Designing a minibinder against a Hymenobacter DUF3846 protein

This site on the DUF3846 domain-containing protein from Hymenobacter posed a mixed chemical problem. Aromatic and aliphatic side chains lay among charged ones, and covering a greasy patch risks taking water away from the charges beside it.

The target sequence was: MPATATTYQPQLLDPHSAEPRTVSPANGRNFRLAELYQLLDCQTVEVVRLSDELILIIDEEGKFRQPAYLNLLATYLWYQHQPQARGVDSIVGRALLCHDKQFK

The 85-residue starting binder was: MSAVEEIKELLDKLIKAVKDEDDEAIEKIKEELKRVIRERKGGDLSKDNERKANILIIKAENYKLQGKSSDELADALERVKKYIK

Folding the sequences together gives this model.
């Protein structure tokens, strides 16, 4: 069932943590870029779309930085929504799982 | 021409091909990147630059799976040129 923007609780997925951490946008509605940069420890973000409603926001340059830690949970979630990504790509670093409308 | 210089030249061509949505050119450039990796690893292509070149190939192969437009890919490729040294 699709999540709605008003009820979805964003989750920060850290490659070094077994458990997602619930986070909330500071304004109660959507994440601003500066907030994303702090959460993800980066200066540029990109979106990996899971569905019409759910996205992962990640460090756009994360694979080019070393060390680049595989994010097993985020990669697994991506593959569940987009099976064609298996074997061809993966997620590294922190990933923010949120509703599409919570980004911009 | 060094491996790094060849990769940078191919990256510039890739950015242009992506902006032009020239799928045939994109495929040719991906194959040229694979050739550079195959022929120059163990020579003047460092392991770090080999890794980065493979990431460029992956981005060009898979951006649609991420839901990116061609313009978004081209912009991302421009921003990561600085990592090829």
């Amino acid at each position: 069932m699709p999540a709605t923007a008003t009820t979805y609780q964003p989750q920060l997925l850290d490659p070094h943590s077994a458990e997602p951490r619930t986070v909330s946008p500071a304004n109660g509605r959507n994440f601003r870029l500066a907030e994303l940069y702090q959460l993800l420890d980066c200066q540029t973000v990109e979106v990996v779309r899971l569905s019409d409603e759910l996205i992962l926001i990640i460090d756009e340059e994360g694979k080019f930085r070393q060390p680049a830690y595989l994010n097993l949970l985020a990669t697994y979630l991506w593959y569940q929504h987009q099976p064609q990504a298996r074997g061809v790509d993966s997620i590294v670093g922190r990933a923010l799982l949120c509703h599409d409308k919570q980004f911009k | 021409m060094s491996a790094v210089e060849e990769i940078k030249e191919l990256l510039d061509k890739l950015i242009k091909a992506v902006k032009d949505e020239d799928d045939e050119a994109i495929e040719k450039i991906k194959e040229e990147l694979k050739r550079v990796i195959r022929e120059r690893k163990g020579g003047d292509l460092s392991k770090d630059n080999e890794r980065k070149a493979n990431i460029l190939i992956i981005k060009a192969e898979n951006y649609k799976l991420q839901g990116k437009s061609s313009d978004e890919l081209a912009d991302a490729l421009e921003r990561v040129k600085k990592y090829i040294k």

Every structure and effect on binding described here came from computation, not from experiment. Each variant was built on the baseline, meaning the best design up to that point, and compared with it.

Changing binder lysine 68 to tyrosine gave what was expected to be a much weaker binder. This loop lysine had formed a salt bridge with target Glu46, which a neutral ring cannot replace, and the variant could not be placed reliably on the target.

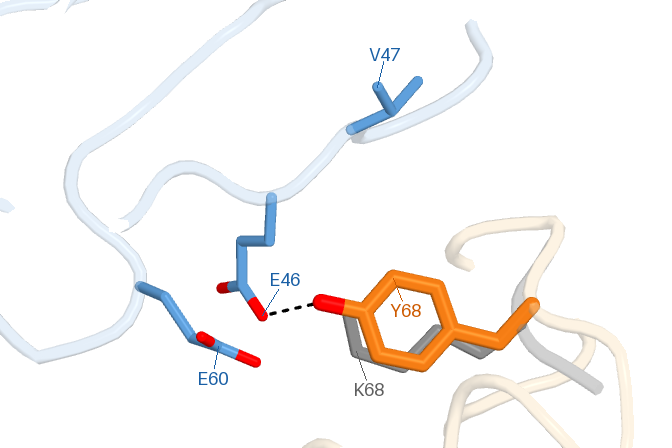
Binder lysine 68 (gray) to tyrosine (orange), with target Glu46, Val47 and Glu60 in blue. These views use one predicted model apiece and draw its polar contacts as dashes; the text follows the consensus of the predictions, so the two can differ.

With lysine 68 to glutamate, a much weaker binder was again expected. No dependable binding mode emerged. Both replacements removed the positive charge facing target Glu46, a plausible common cause.

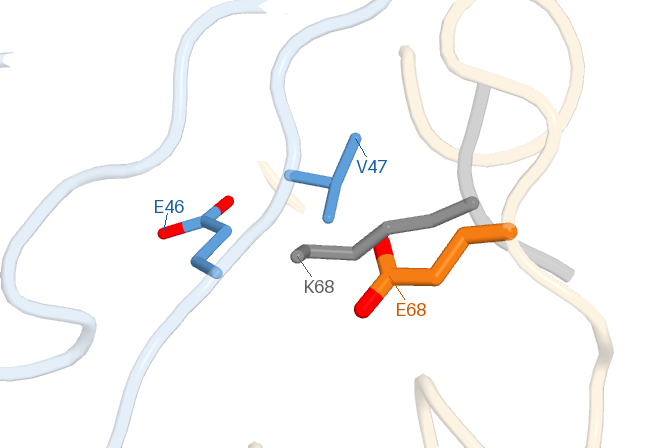
Binder lysine 68 to glutamate, with target Glu46 and Val47.

Lysine 52 to leucine plus lysine 82 to glutamate was predicted to make a far weaker binder. Binder Lys52 in helix 3 had rested on target Phe64, while Lys82 in helix 4 had paired with target Glu61. Charge repulsion was possible, but the complex was uncertain and neither change was tested alone.

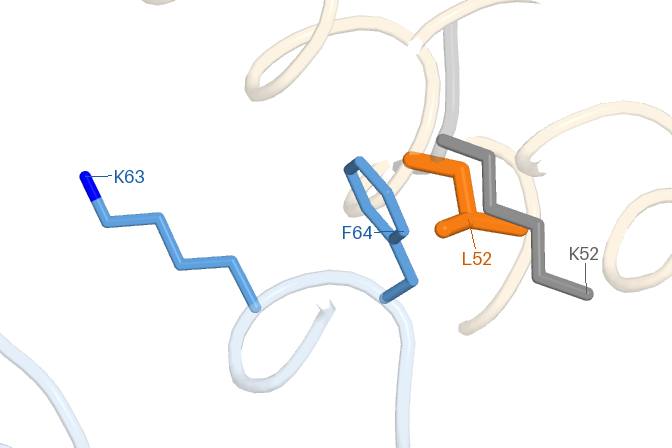
Binder lysine 52 to leucine, with target Lys63 and Phe64.

The variant changing binder glutamine 66 to serine was expected to be a weaker binder. The glutamine, in helix 3, had packed against target Val48, whereas the short serine only grazed target Val47.

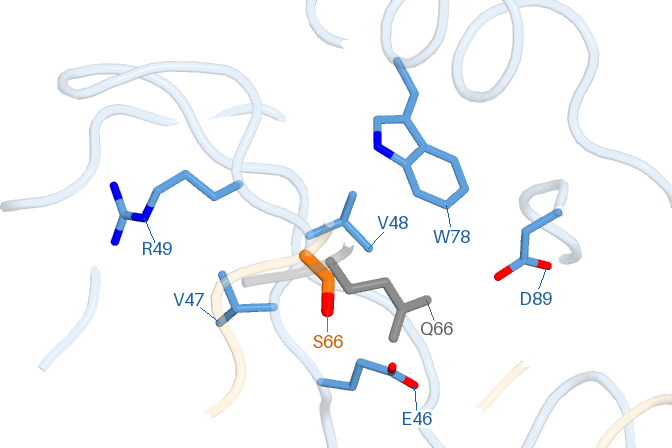
Binder glutamine 66 to serine, with target Val47 and Val48.

Tyrosine 83 to histidine gave a predicted stronger binder and became the baseline. Both rings, projecting from helix 4, hydrogen-bonded to target Glu61 and lay against target Phe64, so the benefit may have been indirect. The backbone of binder Leu65 gained a hydrogen bond to target Trp78, and binder Arg51 replaced Asp48 in bonding to target Gln66.

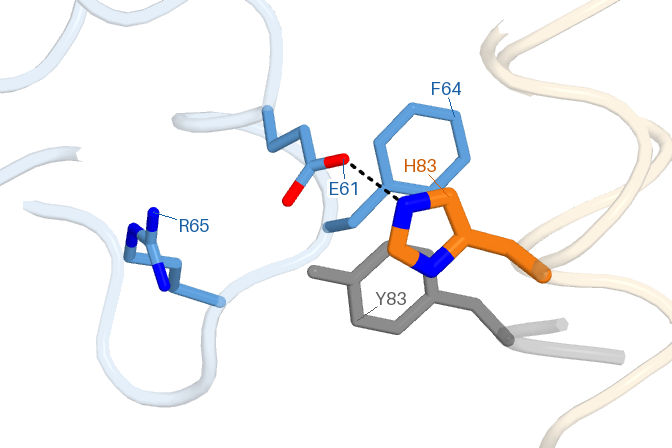
Binder tyrosine 83 to histidine, with target Glu61, Phe64 and Arg65.

A weaker binder was expected from lysine 59 to arginine, in helix 3. Arginine kept the salt bridge to target Glu46 and added contacts with target Glu60 and Phe64, but binder Arg51 lost its bond to target Gln66. The local contacts did not explain the decline.

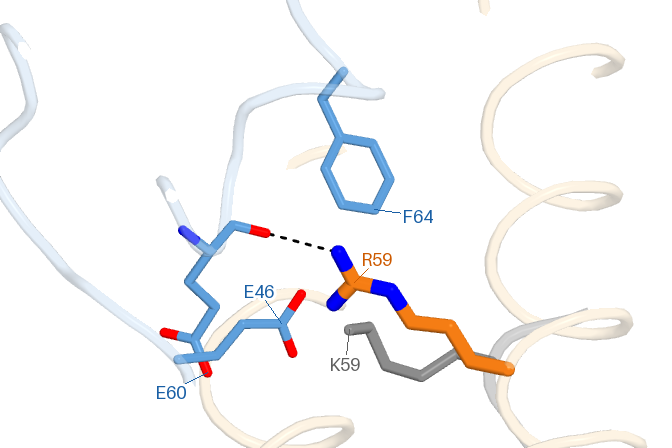
Binder lysine 59 to arginine, with target Glu46, Glu60 and Phe64.

Aspartate 44 to glycine was expected to yield a weaker binder. Neither loop residue touched the target consistently, yet binder Arg51 and Lys82 lost their bonds to target Gln66 and Glu61, respectively. Glycine's flexibility may have unsettled the helices.

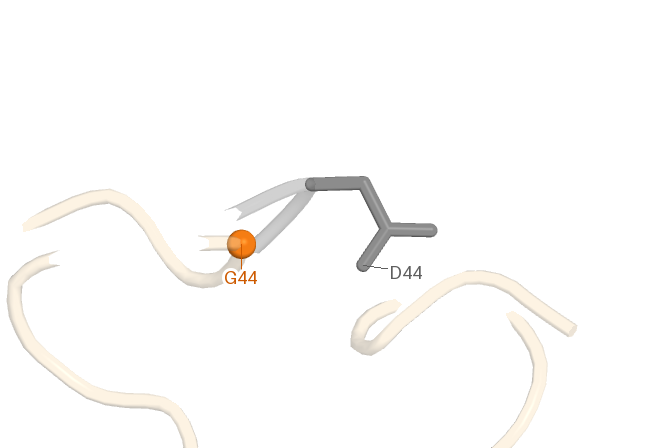
Binder aspartate 44 to glycine, with no target residue near enough to draw.

For arginine 79 to glutamate, the prediction was a much weaker binder. This helix 4 arginine had formed a salt bridge with target Glu60. The reversal presumably set acid against acid, although no trustworthy complex was obtained.

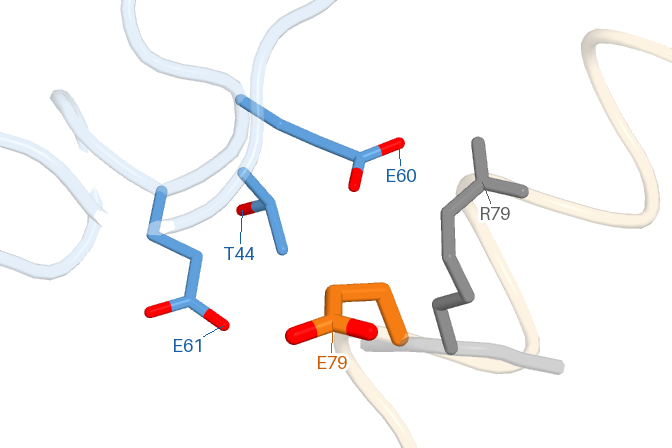
Binder arginine 79 to glutamate, overlaid on the baseline pose, with target Thr44, Glu60 and Glu61.

Together, binder glutamine 66 to arginine and valine 80 to alanine made an expected far weaker binder. The glutamine had contacted target Val48, Arg49 and Trp78, and the helix 4 valine had touched target Glu60 and Phe64. Crowding at one site or lost packing at the other could have been responsible, but the variant's placement was unresolved.

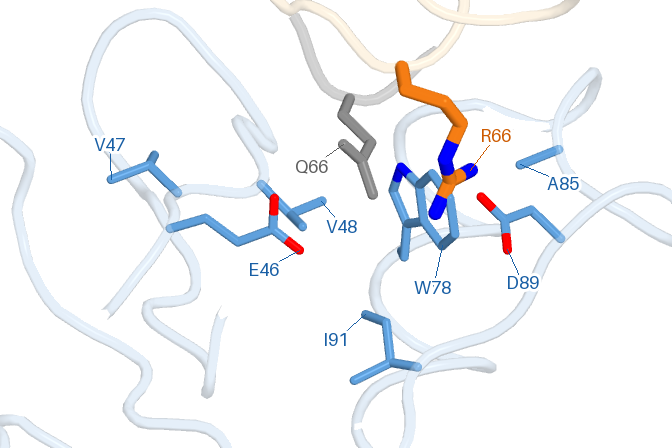
Binder glutamine 66 to arginine, overlaid on the baseline pose, with target Val48 and Trp78.

Binder glutamine 66 to asparagine was expected to produce a much weaker binder. One methylene shorter, it still touched target Trp78 but lost target Val48 and the main-chain hydrogen bond with target Arg49. Length alone could not explain this, since the smaller serine had cost less on the earlier baseline.

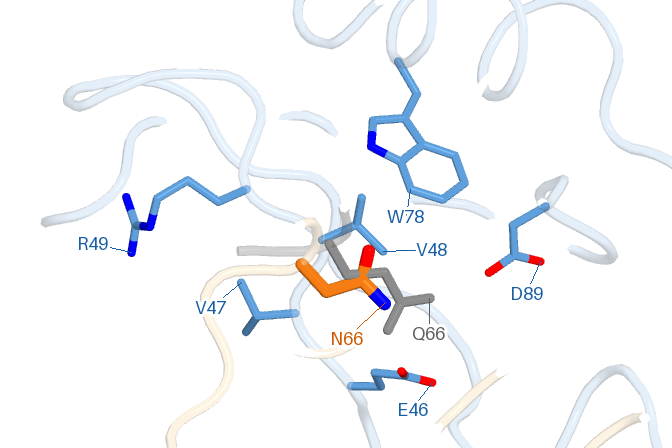
Binder glutamine 66 to asparagine, with target Val48, Arg49 and Trp78.

The variant combining glycine 43 to lysine with asparagine 62 to arginine was expected to be a much stronger binder, and both changes joined His83 in the baseline. Binder Asn62, in helix 3, had only brushed target Val88 and Asp89. Arginine formed salt bridges to target Glu46 and Asp89, lay against target Val48 and Trp78, and hydrogen-bonded to the backbone of target Ser90, despite the like charge of target Lys63 nearby. A long hydrocarbon stem with a positive tip seemed well suited to that greasy, acidic patch. Binder loop position 43 made no lasting contact either way, but the two contributions were never separated.

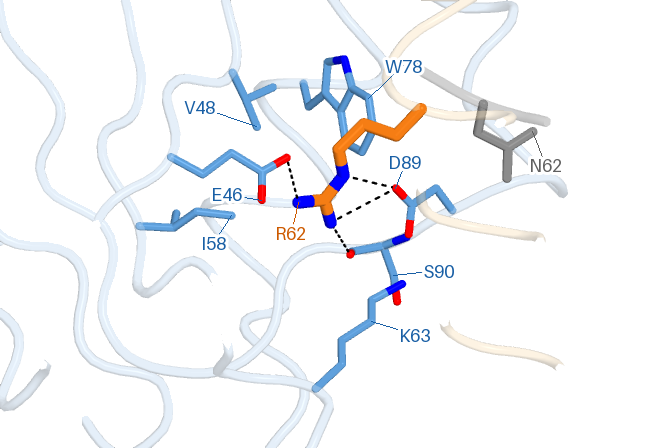
Binder asparagine 62 to arginine, with target Glu46, Val48, Trp78, Asp89 and Ser90.

Arginine 62 to glutamine with leucine 65 to lysine gave a predicted much weaker binder. Glutamine lost both salt bridges. The helix 3 leucine had nestled against target Gln84, Ala85 and Val88, whereas lysine scarcely reached Gln84. Either loss could have mattered.

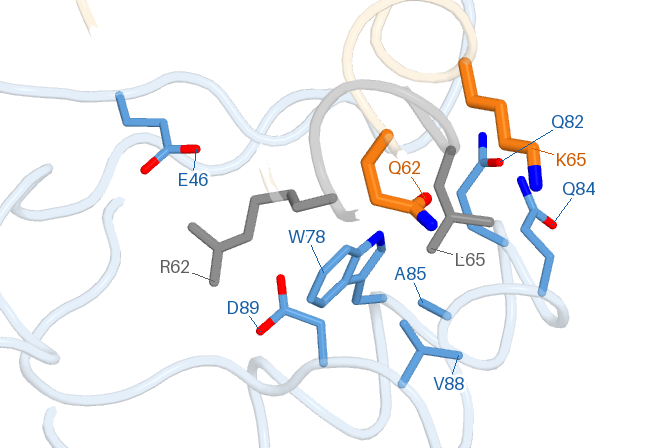
Binder arginine 62 to glutamine and leucine 65 to lysine, with target Glu46, Gln84, Val88 and Asp89.

After tyrosine 63 to phenylalanine, the binder was expected to be about as strong as before, and tyrosine stayed. Both rings leaned from helix 3 onto target Glu46, suggesting that the hydroxyl added little.

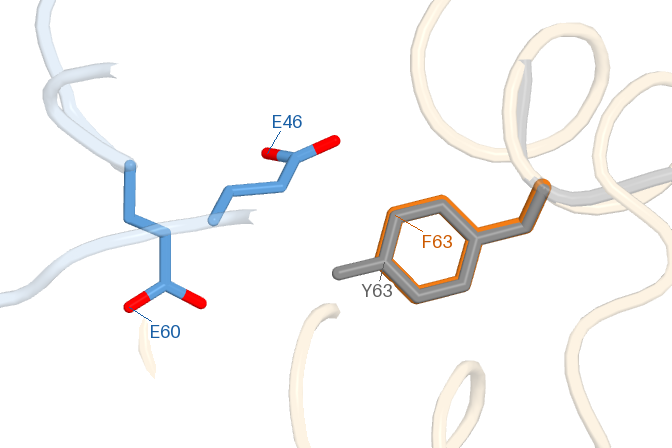
Binder tyrosine 63 to phenylalanine, with target Glu46 and Glu60.

A far weaker binder was predicted for arginine 51 to isoleucine with isoleucine 58 to tryptophan, both in helix 3. The arginine had bonded to the backbone of target Lys63 and rested on target Gln66, while its nonpolar replacement held no contact. The bulky tryptophan met target Lys63 instead of Asp89, and binder Leu56 came off target Phe64. Neither change could be singled out.

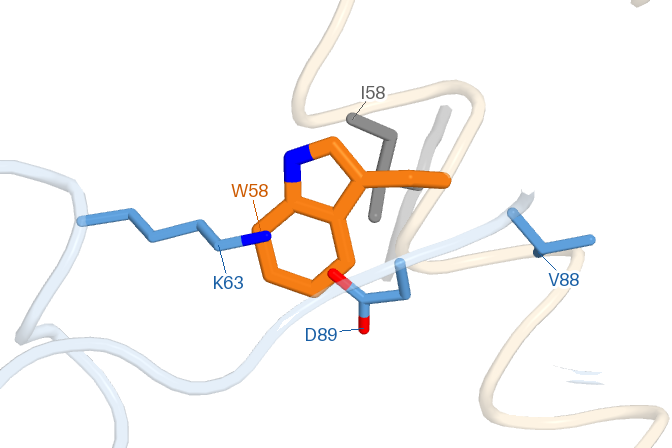
Binder isoleucine 58 to tryptophan, with target Lys63, Val88 and Asp89.

Pairing leucine 65 to serine with valine 80 to leucine was expected to give a weaker binder. Serine gave up the packing around target Ala85, while binder Leu80 kept target Phe64 and added Glu60. Binder Arg62 also lost target Glu46 and Val48, perhaps because its neighbor Leu65 had helped seat it.

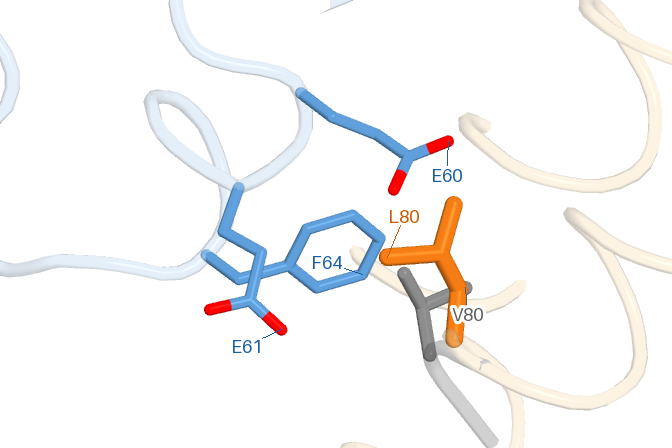
Binder valine 80 to leucine, with target Glu60, Glu61 and Phe64.

Arginine 51 to tryptophan left an expected much weaker binder. No convincing binding mode was found. Like isoleucine, tryptophan probably could not reproduce arginine's flexible, polar reach to the backbone of target Lys63.

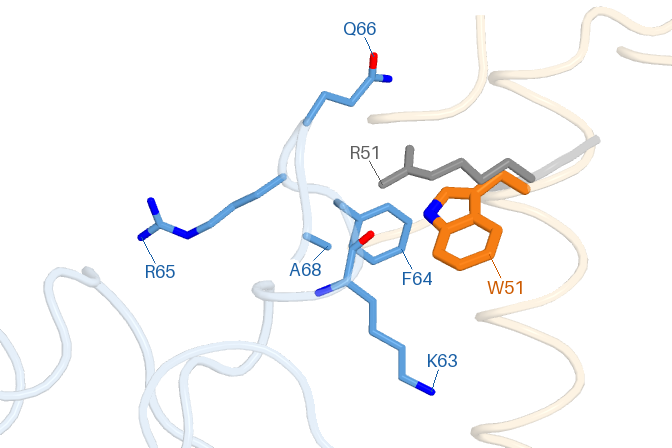
Binder arginine 51 to tryptophan, overlaid on the baseline pose, with target Lys63, Phe64 and Gln66.

Binder glutamine 66 to asparagine, repeated on the newer baseline, was still expected to make a much weaker binder. Here glutamine had packed against target Val48 and hydrogen-bonded to target Gln82 and the Arg49 backbone. The shorter amide may have missed those partners, but its position could not be established.

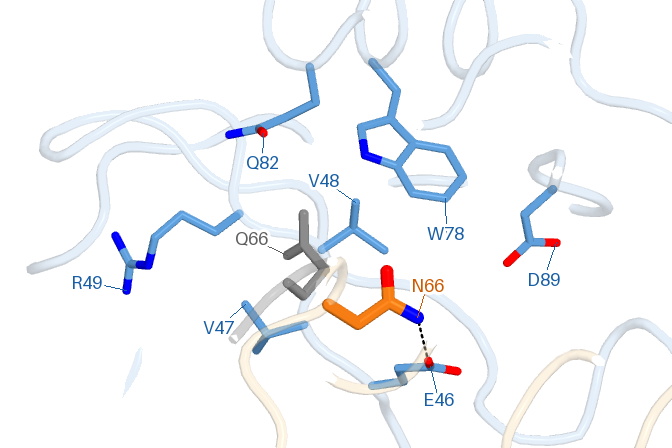
Binder glutamine 66 to asparagine, with target Val48, Arg49 and Gln82.

With binder glutamine 66 to tyrosine, the expectation was a far weaker binder. The ring reached target Glu46, Val48, Trp78 and Asp89, but the binder shifted and lost contacts with target Lys63 and Gln66. Accommodating the ring apparently disturbed the other end of helix 3.

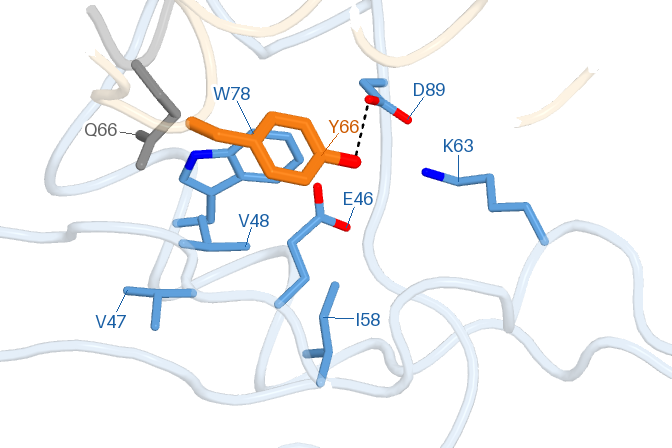
Binder glutamine 66 to tyrosine, with target Glu46, Val48, Trp78 and Asp89.

The best design carried glycine 43 to lysine, asparagine 62 to arginine and tyrosine 83 to histidine. Its interface was confidently modelled, and it was expected to be a much stronger binder than the start.

Its sequence was: MSAVEEIKELLDKLIKAVKDEDDEAIEKIKEELKRVIRERKGKDLSKDNERKANILIIKAERYKLQGKSSDELADALERVKKHIK

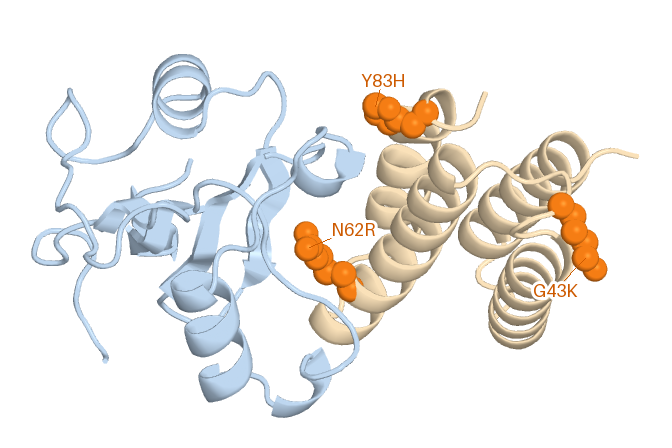
The final complex, with the target pale blue, the binder pale orange and the changed side chains as orange spheres.

Overall, the predictions favored positive side chains facing the target's acids: binder Lys59 at Glu46, Arg62 between Glu46 and Asp89, Arg79 at Glu60 and Lys82 at Glu61, along with Lys68 in the binder's loop. They favored covering target Phe64 with binder Lys52, Ile55, Leu56, Val80 and His83, and placing the nonpolar binder Leu65 against target Ala85 and Val88. Binder Arg51 and Gln66 anchored helix 3 through hydrogen bonds to the target backbone. The evidence for binder positions 52, 62, 65, 80 and 82 came from paired changes, and that for 55 and 56 from contacts alone.

The predictions disfavored removing or reversing those positive charges, arginine at binder position 59, glycine at 44, and every replacement tried for binder Gln66. Extra local contacts were a poor guide when established ones elsewhere were lost.